Target, glutathione peroxidase from Pseudomonadota (possibly one domain of it): MNDITQLPPFPDRLSVDPRSPYYNAAVLEHDVGIKLDNKERINVEEYCISEGWIKVAAGKARDRKGNPMTIKVKGKVEPFYR
Starting binder, an antibody Fv with heavy and light variable domains: VH: EVQLQQSGAELVRAGSSVKMSCKASGYSFTDYDMNWVKQRPGQGLEWIGYIDPEDDDIKYNEKFKGKTTLTVDKSSSTAYMQLRSLTSEDSAVYFCARNLDEDHTQELDYWGQGTTLTVSS VL: DIQMTQTTSSLSASLGDRVTISCRASQDISLLLNWYQQKPDGTVKLLIYYNDISLSGVPSRFSGSGSGTDYSLTISNLEQEDIATYFCQQSYKDSSTFGGGTKLEIK

Folding the sequences together gives this model.
């Protein structure tokens, strides 16, 4: 589609994992950045604006379901397009 | 308010076992891992392991496997640590501390007051 | 295991000073570095996690910084209550490890 007109609005919750119900390919085909408390954060795997958190990768550890372990970091979440 | 209240100081003989407790209040006990940390005078802090109170899943630091048994009692919101075959090397202050959130990384936001263990020969 | 090194074991400073406590990891720990305060009475509190995220109620004069293997805790405008030992801790691997601690005294 013509992307010079509009970028998709950010959902309240977004995950980079294609298996997640919060995966959104239309948003993720763009270069997405995340700020937490006005500071850009890297390695973000999921966010939720209304609950006020991001999940960042916790090294190479895996949970009991085989998913990468993450750490939840609380704060004001602001996604943006670069 | 979150509180972790630990059992009192112990003086025990070498070769015996001890079981200390950590009673949690002010939060949903089963939602957070409980960790244990050892502090010897002049030797800093050593992470012992955690137990997930929801399903009794346990992770031990390899150094403490065989020495330590972690358990919980959900009905009393109490975590326990048993140390066996005690030696003078086990004399230390032992803390319980909970994870910051439901993940299994060890950001330990609330700590008990510590239980001092003295092992006599 | 990941070795955490705090080369300064003891530090003395004046009220109102700014001090920096260093912590080095034996490998890249990707910002999974936490700071703890242990008061002289033995009580322990988490101050900062994930390198630079402060817990609620931690005074703004405490700040964390660093990346890769090198991390720092900075305390500005030192107050009497800041007399404590400060430990870094990596939570990058399942078996976390602590630095040896830096004891802060105010002269």
């Amino acid at each position: 589609m013509n992307d010079i007109t509009q970028l998709p609005p950010f959902p309240d919750r977004l995950s980079v994992d294609p298996r997640s119900p919060y995966y959104n390919a239309a948003v993720l085909e763009h270069d997405v950045g995340i700020k937490l408390d006005n500071k850009e954060r890297i390695n973000v795997e999921e966010y939720c604006i209304s609950e006020g958190w991001i999940k960042v990768a916790a090294g190479k550890a895996r949970d009991r379901k085989g998913n990468p372990m993450t750490i939840k970091v609380k704060g004001k979440v602001e996604p943006f397009y670069r | 308010e979150v509180q972790l209240q630990q059992s009192g100081a112990e003086l025990v003989r070498a070769g015996s076992s001890v079981k200390m407790s950590c009673k949690a209040s002010g939060y949903s006990f089963t939602d957070y891992d409980m960790n244990w940390v050892k502090q010897r005078p002049g030797q800093g802090l050593e992470w012992i392991g955690y137990i997930d109170p929801e399903d009794d899943d346990i992770k031990y630091n390899e150094k403490f496997k065989g020495k330590t048994t972690l358990t919980v009692d959900k009905s009393s919101s109490t975590a326990y640590m048993q140390l066996r075959s005690l030696t003078s090397e086990d004399s230390a202050v032992y803390f319980c501390a909970r994870n910051l959130d439901e993940d299994h990384t060890q950001e330990l936001d609330y700590w008990g007051q510590g239980t001092t263990l003295t092992v006599s020969s | 295991d990941i070795q955490m090194t705090q080369t300064t074991s003891s530090l003395s400073a004046s009220l109102g000073d700014r001090v920096t406590i260093s912590c080095r990891a034996s490998q890249d720990i990707s910002l999974l570095l936490n700071w703890y305060q242990q008061k002289p009475d033995g009580t322990v509190k988490l101050l900062i996690y994930y390198n630079d995220i402060s817990l609620s109620g931690v005074p703004s004069r405490f700040s964390g910084s660093g990346s890769g293997t090198d991390y720092s805790l900075t305390i500005s405008n030192l107050e009497q209550e800041d007399i404590a030992t400060y430990f870094c801790q990596q939570s990058y691997k399942d078996s976390s490890t602590f630095g040896g601690g830096t004891k802060l005294e105010i002269k």

The site joins a strand, Thr70 to Lys74, and neighbouring Val56 and Ala57 to loops holding Lys39, Arg41, Ala58 to Arg62, Arg64 and Met69. It is largely basic, with a greasy patch around Val56, Ile71 and Val73. Everything said here about structure or binding is computed; none of it has been measured. Binder residues are counted straight along each chain, not by an antibody scheme. In each round, substitutions are made together on the reference, the best design so far, which is at first the starting binder.

Q: Round 1 pairs heavy-chain Asp103 to Gly with light-chain Tyr49 to Thr. Asp103, in CDR-H3, lightly contacts target Thr70, Ile71 and Lys72; Tyr49, a framework residue, lies against target Val73. Could you give a verdict: a help, a hindrance, or neither for binding the target?

A: A hindrance, by prediction, and a plain one. The reference stays. The model offers no reliable placement for the variant, so new contacts can't be read. Possibly the loss of the aromatic ring, the acid, or both matters.

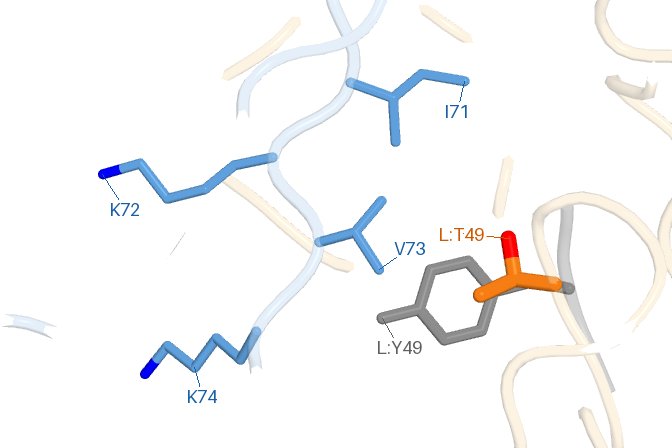
Light-chain Tyr49 to Thr, old side chain gray and new one orange, beside target Ile71, Lys72, Val73 and Lys74 in blue. Here and below, any dashes link polar atoms that lie close in one sampled model; some don't hold up in repeat predictions, and the text doesn't count them.

Q: Round 2 pairs heavy-chain Asp101 to Asn with light-chain Ser30 to Glu. Asp101, in CDR-H3, hydrogen-bonds to the backbone of target Lys72; Ser30, in CDR-L1, has no steady contact. State how these substitutions alter the interaction between binder and target.

A: The interaction is predicted to be enhanced, and both substitutions enter the reference. Asn101 keeps the hydrogen bond and also rests against Lys72. Glu30 makes slight contact with target Gly59 and Lys60, where its negative charge probably suits the lysine. The round can't say which change matters more.

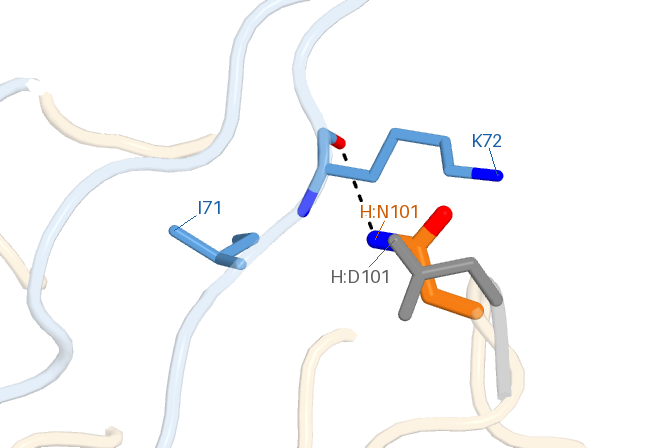
Heavy-chain Asp101 to Asn beside target Ile71 and Lys72.

Q: Round 3 pairs heavy-chain Asp52 to Met with light-chain Tyr49 to Val. Asp52, in CDR-H2, forms a salt bridge with target Arg64; Tyr49 now lies against both Ile71 and Val73. What do the substitutions do to affinity for the target?

A: They are predicted to lower it, by a large margin, so the reference is unchanged. The variant's pose is too uncertain to show new contacts. Methionine has no charge to offer Arg64, which may be part of the cost, but the Tyr49 change is tangled up with it.

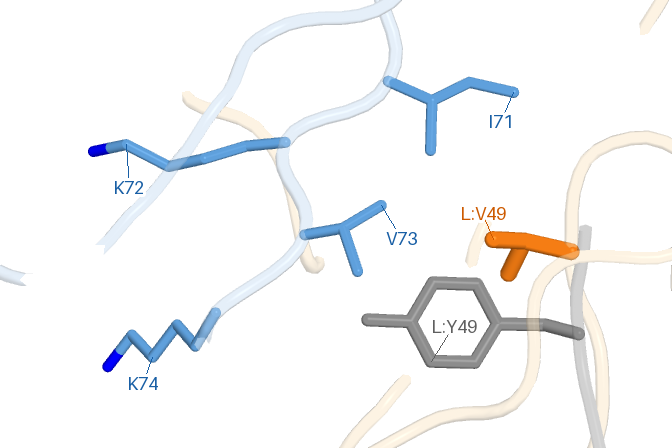
Light-chain Tyr49 to Val beside target Ile71, Lys72, Val73 and Lys74.

Q: Round 4 pairs heavy-chain His104 to Gly with heavy-chain Leu108 to Phe, both in CDR-H3. His104 hydrogen-bonds to target Arg64; Leu108 has no steady contact. Can the pair be regarded as beneficial for engagement of the target?

A: No, it is predicted to be inconsequential, and the reference stands. Gly104 only grazes target Met69 and Thr70, Phe108 still touches nothing steadily, and heavy-chain Asp55 loses its salt bridge with Arg64. These losses would suggest a cost, so the contacts don't explain the even result.

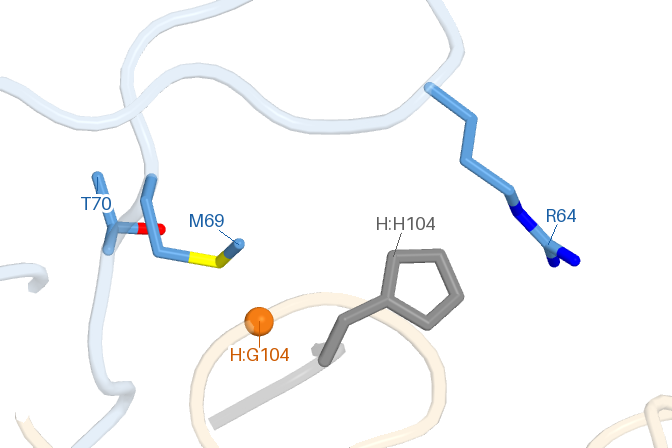
Heavy-chain His104 to Gly beside target Arg64, Met69 and Thr70.

Q: Round 5 pairs light-chain Ile53 to Val with light-chain Ser96 to Thr. Ile53, in CDR-L2, lies against target Val73; Ser96, in CDR-L3, has no steady contact. Choose one label: beneficial, detrimental, or neutral.

A: Beneficial, as modelled, and both substitutions are carried forward. Val53 keeps its greasy contact with Val73, and Thr96 still has none. Elsewhere, heavy-chain Asp33 gains a salt bridge with Arg64 while Asp55 loses one, and light-chain Tyr49 leaves Ile71. Nothing here clearly accounts for the gain.

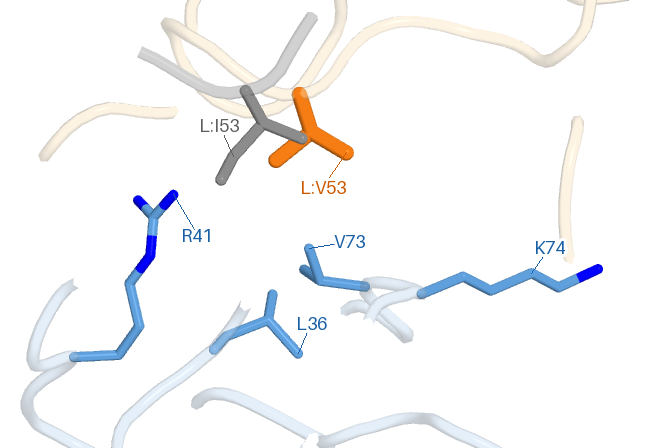
Light-chain Ile53 to Val beside target Leu36, Arg41, Val73 and Lys74.

Q: Round 6 pairs light-chain Tyr50 to Phe with light-chain Tyr92 to Val. Tyr50, in CDR-L2, covers target Val56, Ile71 and Val73; Tyr92, in CDR-L3, brushes Ala58, Lys60 and Ala61. Would the pair leave the binder binding the target any differently from the reference?

A: No, essentially no differently, according to the prediction; the reference is kept. Phe50 covers the same three residues, probably because its ring suits a greasy patch without needing the hydroxyl. Val92 makes only faint contact, with Ala61 and Met69.

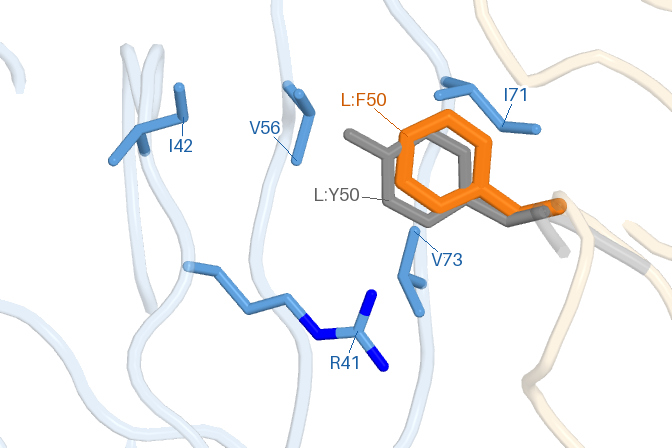
Light-chain Tyr50 to Phe beside target Arg41, Ile42, Val56, Ile71 and Val73.

Q: Round 7 pairs heavy-chain Asp57 to Glu with light-chain Glu30 to Asp. Asp57, in CDR-H2, has a salt bridge with target Arg64; Glu30 lightly touches Gly59 and Lys60. Is the pair a help, a hindrance, or neither for binding the target?

A: Neither, really, in the model's view, and the reference holds. Glu57 still lies against Arg64 but without the salt bridge, Asp30 reaches only Gly59, and heavy-chain Asp55 loses a salt bridge with target Lys65. Both substitutions preserve negative charge, which may be why so little changes overall.

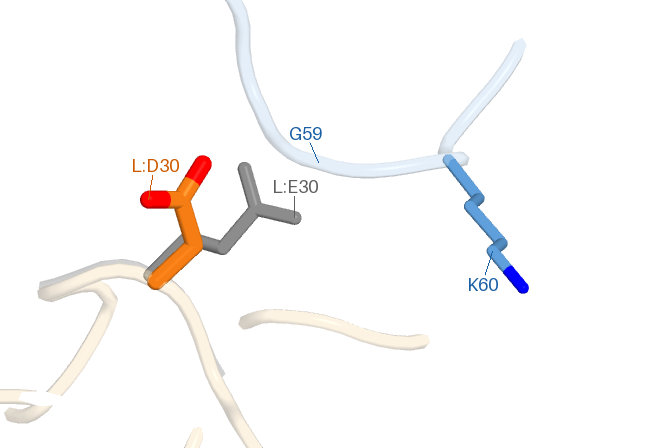
Light-chain Glu30 to Asp beside target Gly59 and Lys60.

Q: Round 8 pairs light-chain Tyr50 to Ser with light-chain Asp52 to Lys, both in CDR-L2. Tyr50 covers Val56, Ile71 and Val73; Asp52 forms salt bridges with target Lys39 and Arg41. State how these substitutions alter the interaction between binder and target.

A: The interaction is predicted to be greatly diminished, and the reference does not move. No dependable pose emerges. A likely reason is charge: Lys52 would face two basic residues where an acid had been. Serine also gives up the aromatic ring, so the blame can't be divided.

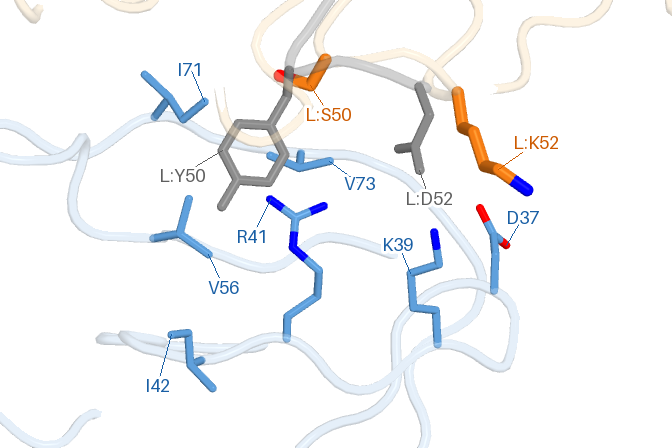
Light-chain Tyr50 to Ser and Asp52 to Lys beside target Asp37, Lys39, Arg41, Ile42, Val56, Ile71 and Val73.

Q: Round 9 pairs heavy-chain Asp103 to Tyr with light-chain Tyr49 to Gly. Asp103 lightly contacts Thr70, Ile71 and Lys72; Tyr49 lies against Val73 and hydrogen-bonds to the backbone of target Lys74. What do the substitutions do to affinity for the target?

A: The expected effect is to lower it, and severely. The reference remains. The variant can't be placed with confidence. Gly49 has no side chain with which to replace tyrosine's contacts, a probable part of the loss, though Tyr103 may contribute too.

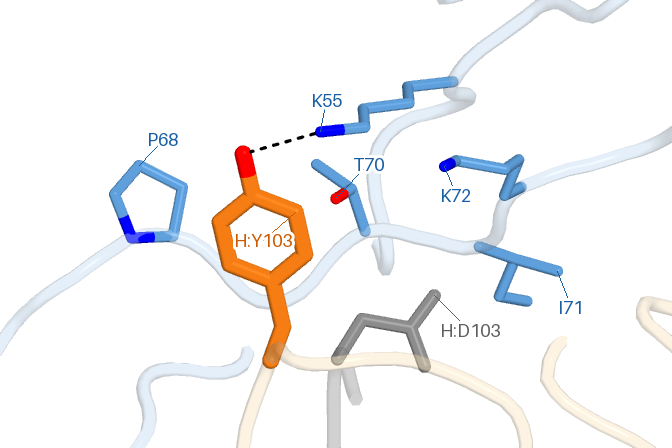
Heavy-chain Asp103 to Tyr beside target Lys55, Pro68, Thr70, Ile71 and Lys72.

Q: Round 10 pairs heavy-chain Asp57 to Glu with light-chain Tyr92 to Asn. Asp57 has its salt bridge with Arg64; Tyr92 brushes Ala58, Lys60 and Ala61. Can the pair be regarded as beneficial for engagement of the target?

A: No, the prediction calls it inconsequential, and the reference stays put. Glu57 keeps the salt bridge, as its matching charge allows, and Asn92 forms a backbone-to-backbone hydrogen bond with Lys60. Against that, heavy-chain Asp33 and Tyr50 lose contacts with Arg64, and Asp55 loses Lys65.

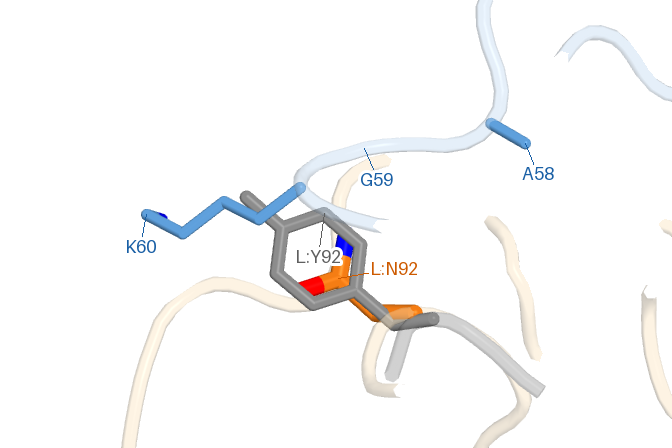
Light-chain Tyr92 to Asn beside target Ala58, Gly59 and Lys60.

Q: Round 11 pairs light-chain Leu32 to Ala with light-chain Tyr50 to Arg. Leu32, in CDR-L1, lies against target Ala58 and Ile71; Tyr50 covers Val56, Ile71 and Val73. Choose one label: beneficial, detrimental, or neutral.

A: Detrimental, and strongly so by prediction; the reference is retained. The model settles on no clear pose. Both changes remove greasy surface, and arginine adds positive charge to an already basic site, so either could plausibly hurt.

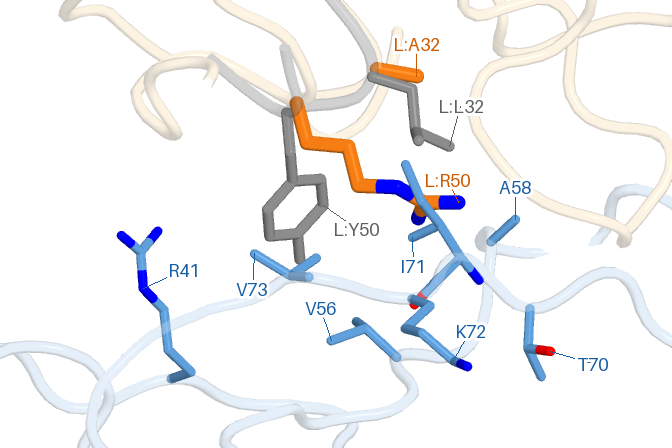
Light-chain Tyr50 to Arg and Leu32 to Ala, with the variant laid onto the earlier design's pose, beside target Arg41, Val56, Ala58, Thr70, Ile71, Lys72 and Val73.

Q: Round 12 pairs heavy-chain Asp109 to Gly, in CDR-H3, with light-chain Leu31 to Lys, in CDR-L1. Neither old residue has a steady target contact. Would the pair leave the binder binding the target any differently from the reference?

A: Yes, more strongly, the model predicts, and both substitutions join the reference. Neither new residue touches the target steadily. Around them, the backbone of heavy-chain His104 gains a hydrogen bond to Arg64, Glu30 settles on Gly59 and Leu32 reaches Met69, while Asp52, Asp55 and Asp57 lose salt bridges. The contacts leave the gain unexplained.

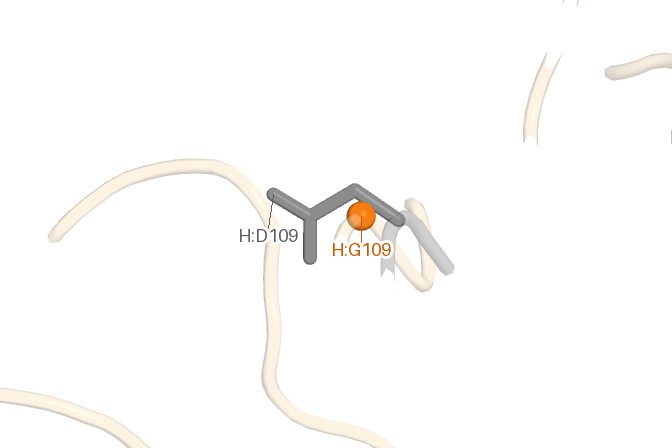
Heavy-chain Asp109 to Gly, with no target residue close enough to be drawn.

Q: Round 13 pairs light-chain Glu30 to Leu with light-chain Leu32 to Phe. Glu30 lies against Gly59; Leu32 lies against Ala58 and Met69. Is the pair a help, a hindrance, or neither for binding the target?

A: A hindrance, on the computed ranking, so the reference is untouched. Leu30 barely meets Ala58 and Gly59, while Phe32 covers Ala57, Ala58 and Ile71. Heavy-chain Asp52, Asp55 and Asp57 regain salt bridges, but the His104 backbone bond and Tyr92's contacts disappear. Losing Glu30's charge beside a basic site may count against the pair.

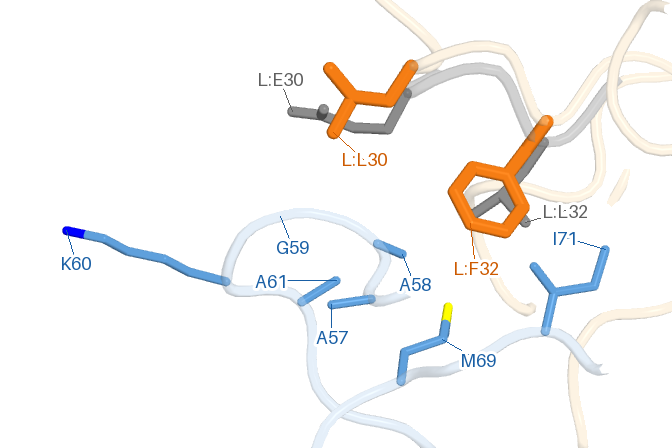
Light-chain Leu32 to Phe and Glu30 to Leu beside target Ala57, Ala58, Gly59, Lys60, Ala61, Met69 and Ile71.

Q: Round 14 pairs light-chain Tyr49 to Ala with light-chain Asp94 to Gln. Tyr49 lies against Val73 and hydrogen-bonds to the Lys74 backbone; Asp94, in CDR-L3, has a salt bridge with Arg64. State how these substitutions alter the interaction between binder and target.

A: The interaction is expected to be much diminished, and the reference carries on. Ala49 has no steady contact. Gln94 still lies against Arg64 but, being uncharged, can't form the salt bridge. Asp52 and Asp57 on the heavy chain gain salt bridges there, evidently without making up the loss.

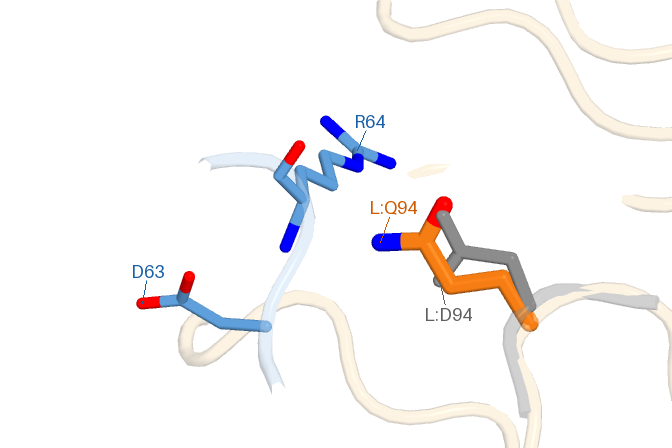
Light-chain Asp94 to Gln beside target Asp63 and Arg64.

Q: Round 15 pairs heavy-chain Tyr50 to Phe, in CDR-H2, with heavy-chain Glu107 to Gln, in CDR-H3. Tyr50 hydrogen-bonds to Arg64 and lies against it; Glu107 brushes Ile71. What do the substitutions do to affinity for the target?

A: They lower it, the model predicts, and the reference is kept. Phe50 still lies against Arg64 but, lacking the hydroxyl, loses the hydrogen bond, a likely contributor. Gln107 brushes Ile71 as before. Light-chain Asp94 also loses its salt bridge with Arg64, though heavy-chain Asp52 gains one.

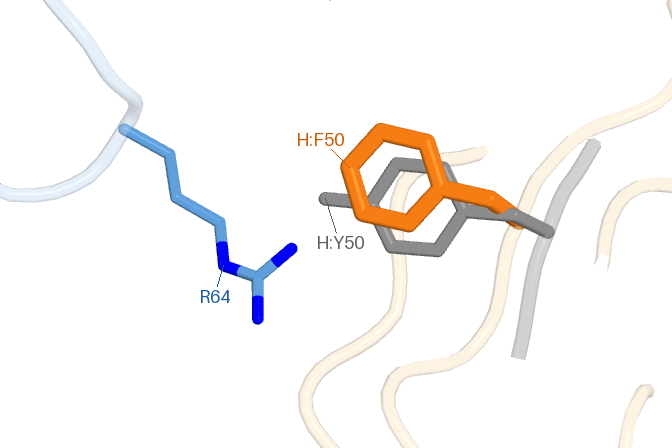
Heavy-chain Tyr50 to Phe beside target Arg64.

Q: Round 16 pairs heavy-chain Tyr50 to Phe with light-chain Asp52 to Tyr. Tyr50 has the same contacts with Arg64 as before; Asp52 holds Lys39 and Arg41 through salt bridges. Can the pair be regarded as beneficial for engagement of the target?

A: No, it is predicted to be detrimental, and heavily. The reference survives. Phe50 keeps only its packing, and Tyr52 just grazes Arg41; having no acid, it can't restore the salt bridges, which probably matters. Heavy-chain Asn101 and Asp103 also lose their hydrogen bonds to the Lys72 backbone.

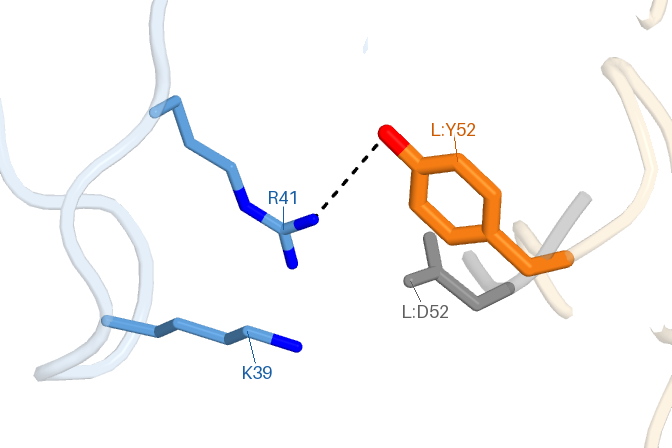
Light-chain Asp52 to Tyr beside target Lys39 and Arg41.

Q: Round 17 pairs heavy-chain Thr105 to Phe, in CDR-H3, with light-chain Tyr49 to Val. Thr105 lies against Met69; Tyr49 has its contacts with Val73 and the Lys74 backbone. Choose one label: beneficial, detrimental, or neutral.

A: Detrimental, as computed, and the reference stays. Phe105 spreads over Ala61, Arg62, Asp63 and Met69, while Val49 only brushes Ile71. The whole binder sits differently in this model, so extra contact at one position doesn't translate into a better design, and the cause can't be pinned to either change.

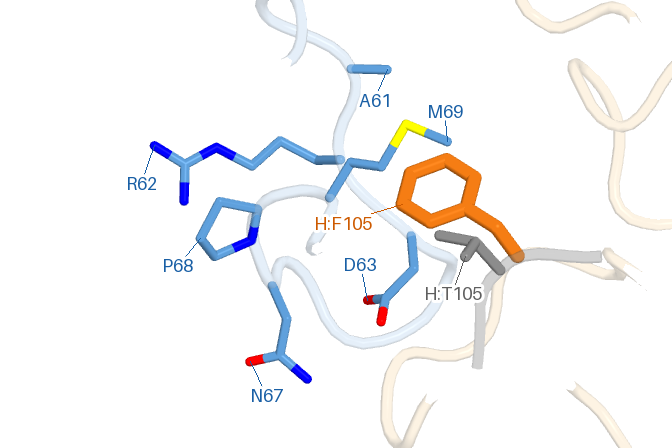
Heavy-chain Thr105 to Phe, with the old binder laid onto the new pose, beside target Ala61, Arg62, Asp63, Asn67, Pro68 and Met69.

Q: Round 18 pairs heavy-chain Tyr50 to Lys with light-chain Tyr49 to Phe. Tyr50 hydrogen-bonds to Arg64 and lies against it; Tyr49 lies against Val73 and bonds to the Lys74 backbone. Would the pair leave the binder binding the target any differently from the reference?

A: Yes, far more weakly, by prediction, so the reference is not replaced. Lys50 has no steady contact, plausibly because its positive charge is repelled by Arg64. Phe49 covers Ile71 and Val73 but loses the hydrogen bond. Heavy-chain Asp52 and Asp57 gain salt bridges with Arg64, yet the design still falls well behind.

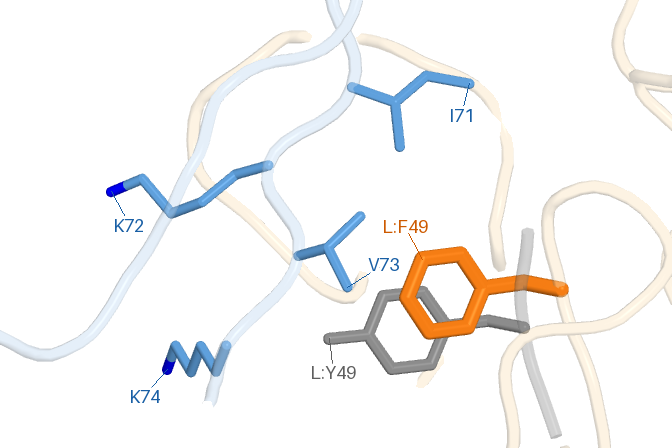
Light-chain Tyr49 to Phe beside target Ile71, Lys72, Val73 and Lys74.

The best design overall is therefore the reference left by round 12. It carries heavy-chain Asp101 to Asn and Asp109 to Gly, with light-chain Ser30 to Glu, Leu31 to Lys, Ile53 to Val and Ser96 to Thr. It is predicted to bind far better than the starting binder, though its modelled interface earns only moderate confidence.

Final binder: VH: EVQLQQSGAELVRAGSSVKMSCKASGYSFTDYDMNWVKQRPGQGLEWIGYIDPEDDDIKYNEKFKGKTTLTVDKSSSTAYMQLRSLTSEDSAVYFCARNLNEDHTQELGYWGQGTTLTVSS VL: DIQMTQTTSSLSASLGDRVTISCRASQDIEKLLNWYQQKPDGTVKLLIYYNDVSLSGVPSRFSGSGSGTDYSLTISNLEQEDIATYFCQQSYKDSTTFGGGTKLEIK

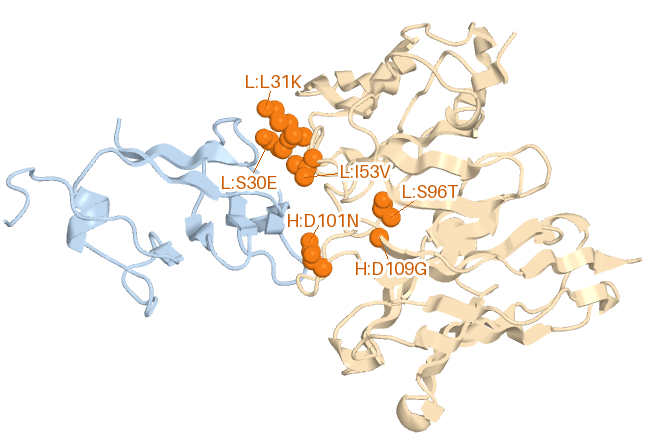
The whole final complex, target pale blue and binder pale orange, with side chains that differ from the start as orange spheres.

What does this target want from a binder? The predictions favor acids facing its basic residues. Light-chain Asp52 pairs with Lys39 and Arg41, and both replacements, Lys and Tyr, come out far worse, though always with a partner change. Light-chain Asp94 reaches Arg64, and its one replacement, Gln, also fares badly in company. Heavy-chain Asp57 accepts Glu, which keeps the charge.

On the greasy strand, the predictions favor a ring at light-chain 50: Phe holds level, while Ser and Arg sit in pairs that fall far behind. Light-chain Tyr49 looks best left alone, since every pair that changes it loses, even with Phe, but no round tests it by itself. Val serves well at light-chain 53. Heavy-chain Tyr50 seems to need both its ring and its hydroxyl against Arg64, as pairs with Phe or Lys all lose. Asn suits heavy-chain 101, beside Lys72.

Light-chain 92 is forgiving, taking Val or Asn without a predicted penalty. What to avoid, above all, is positive charge in direct contact with this basic surface; Lys31 is tolerated where it touches nothing steadily. Contact tallies also deserve caution, because several losing designs gain salt bridges, and some gains have no visible cause.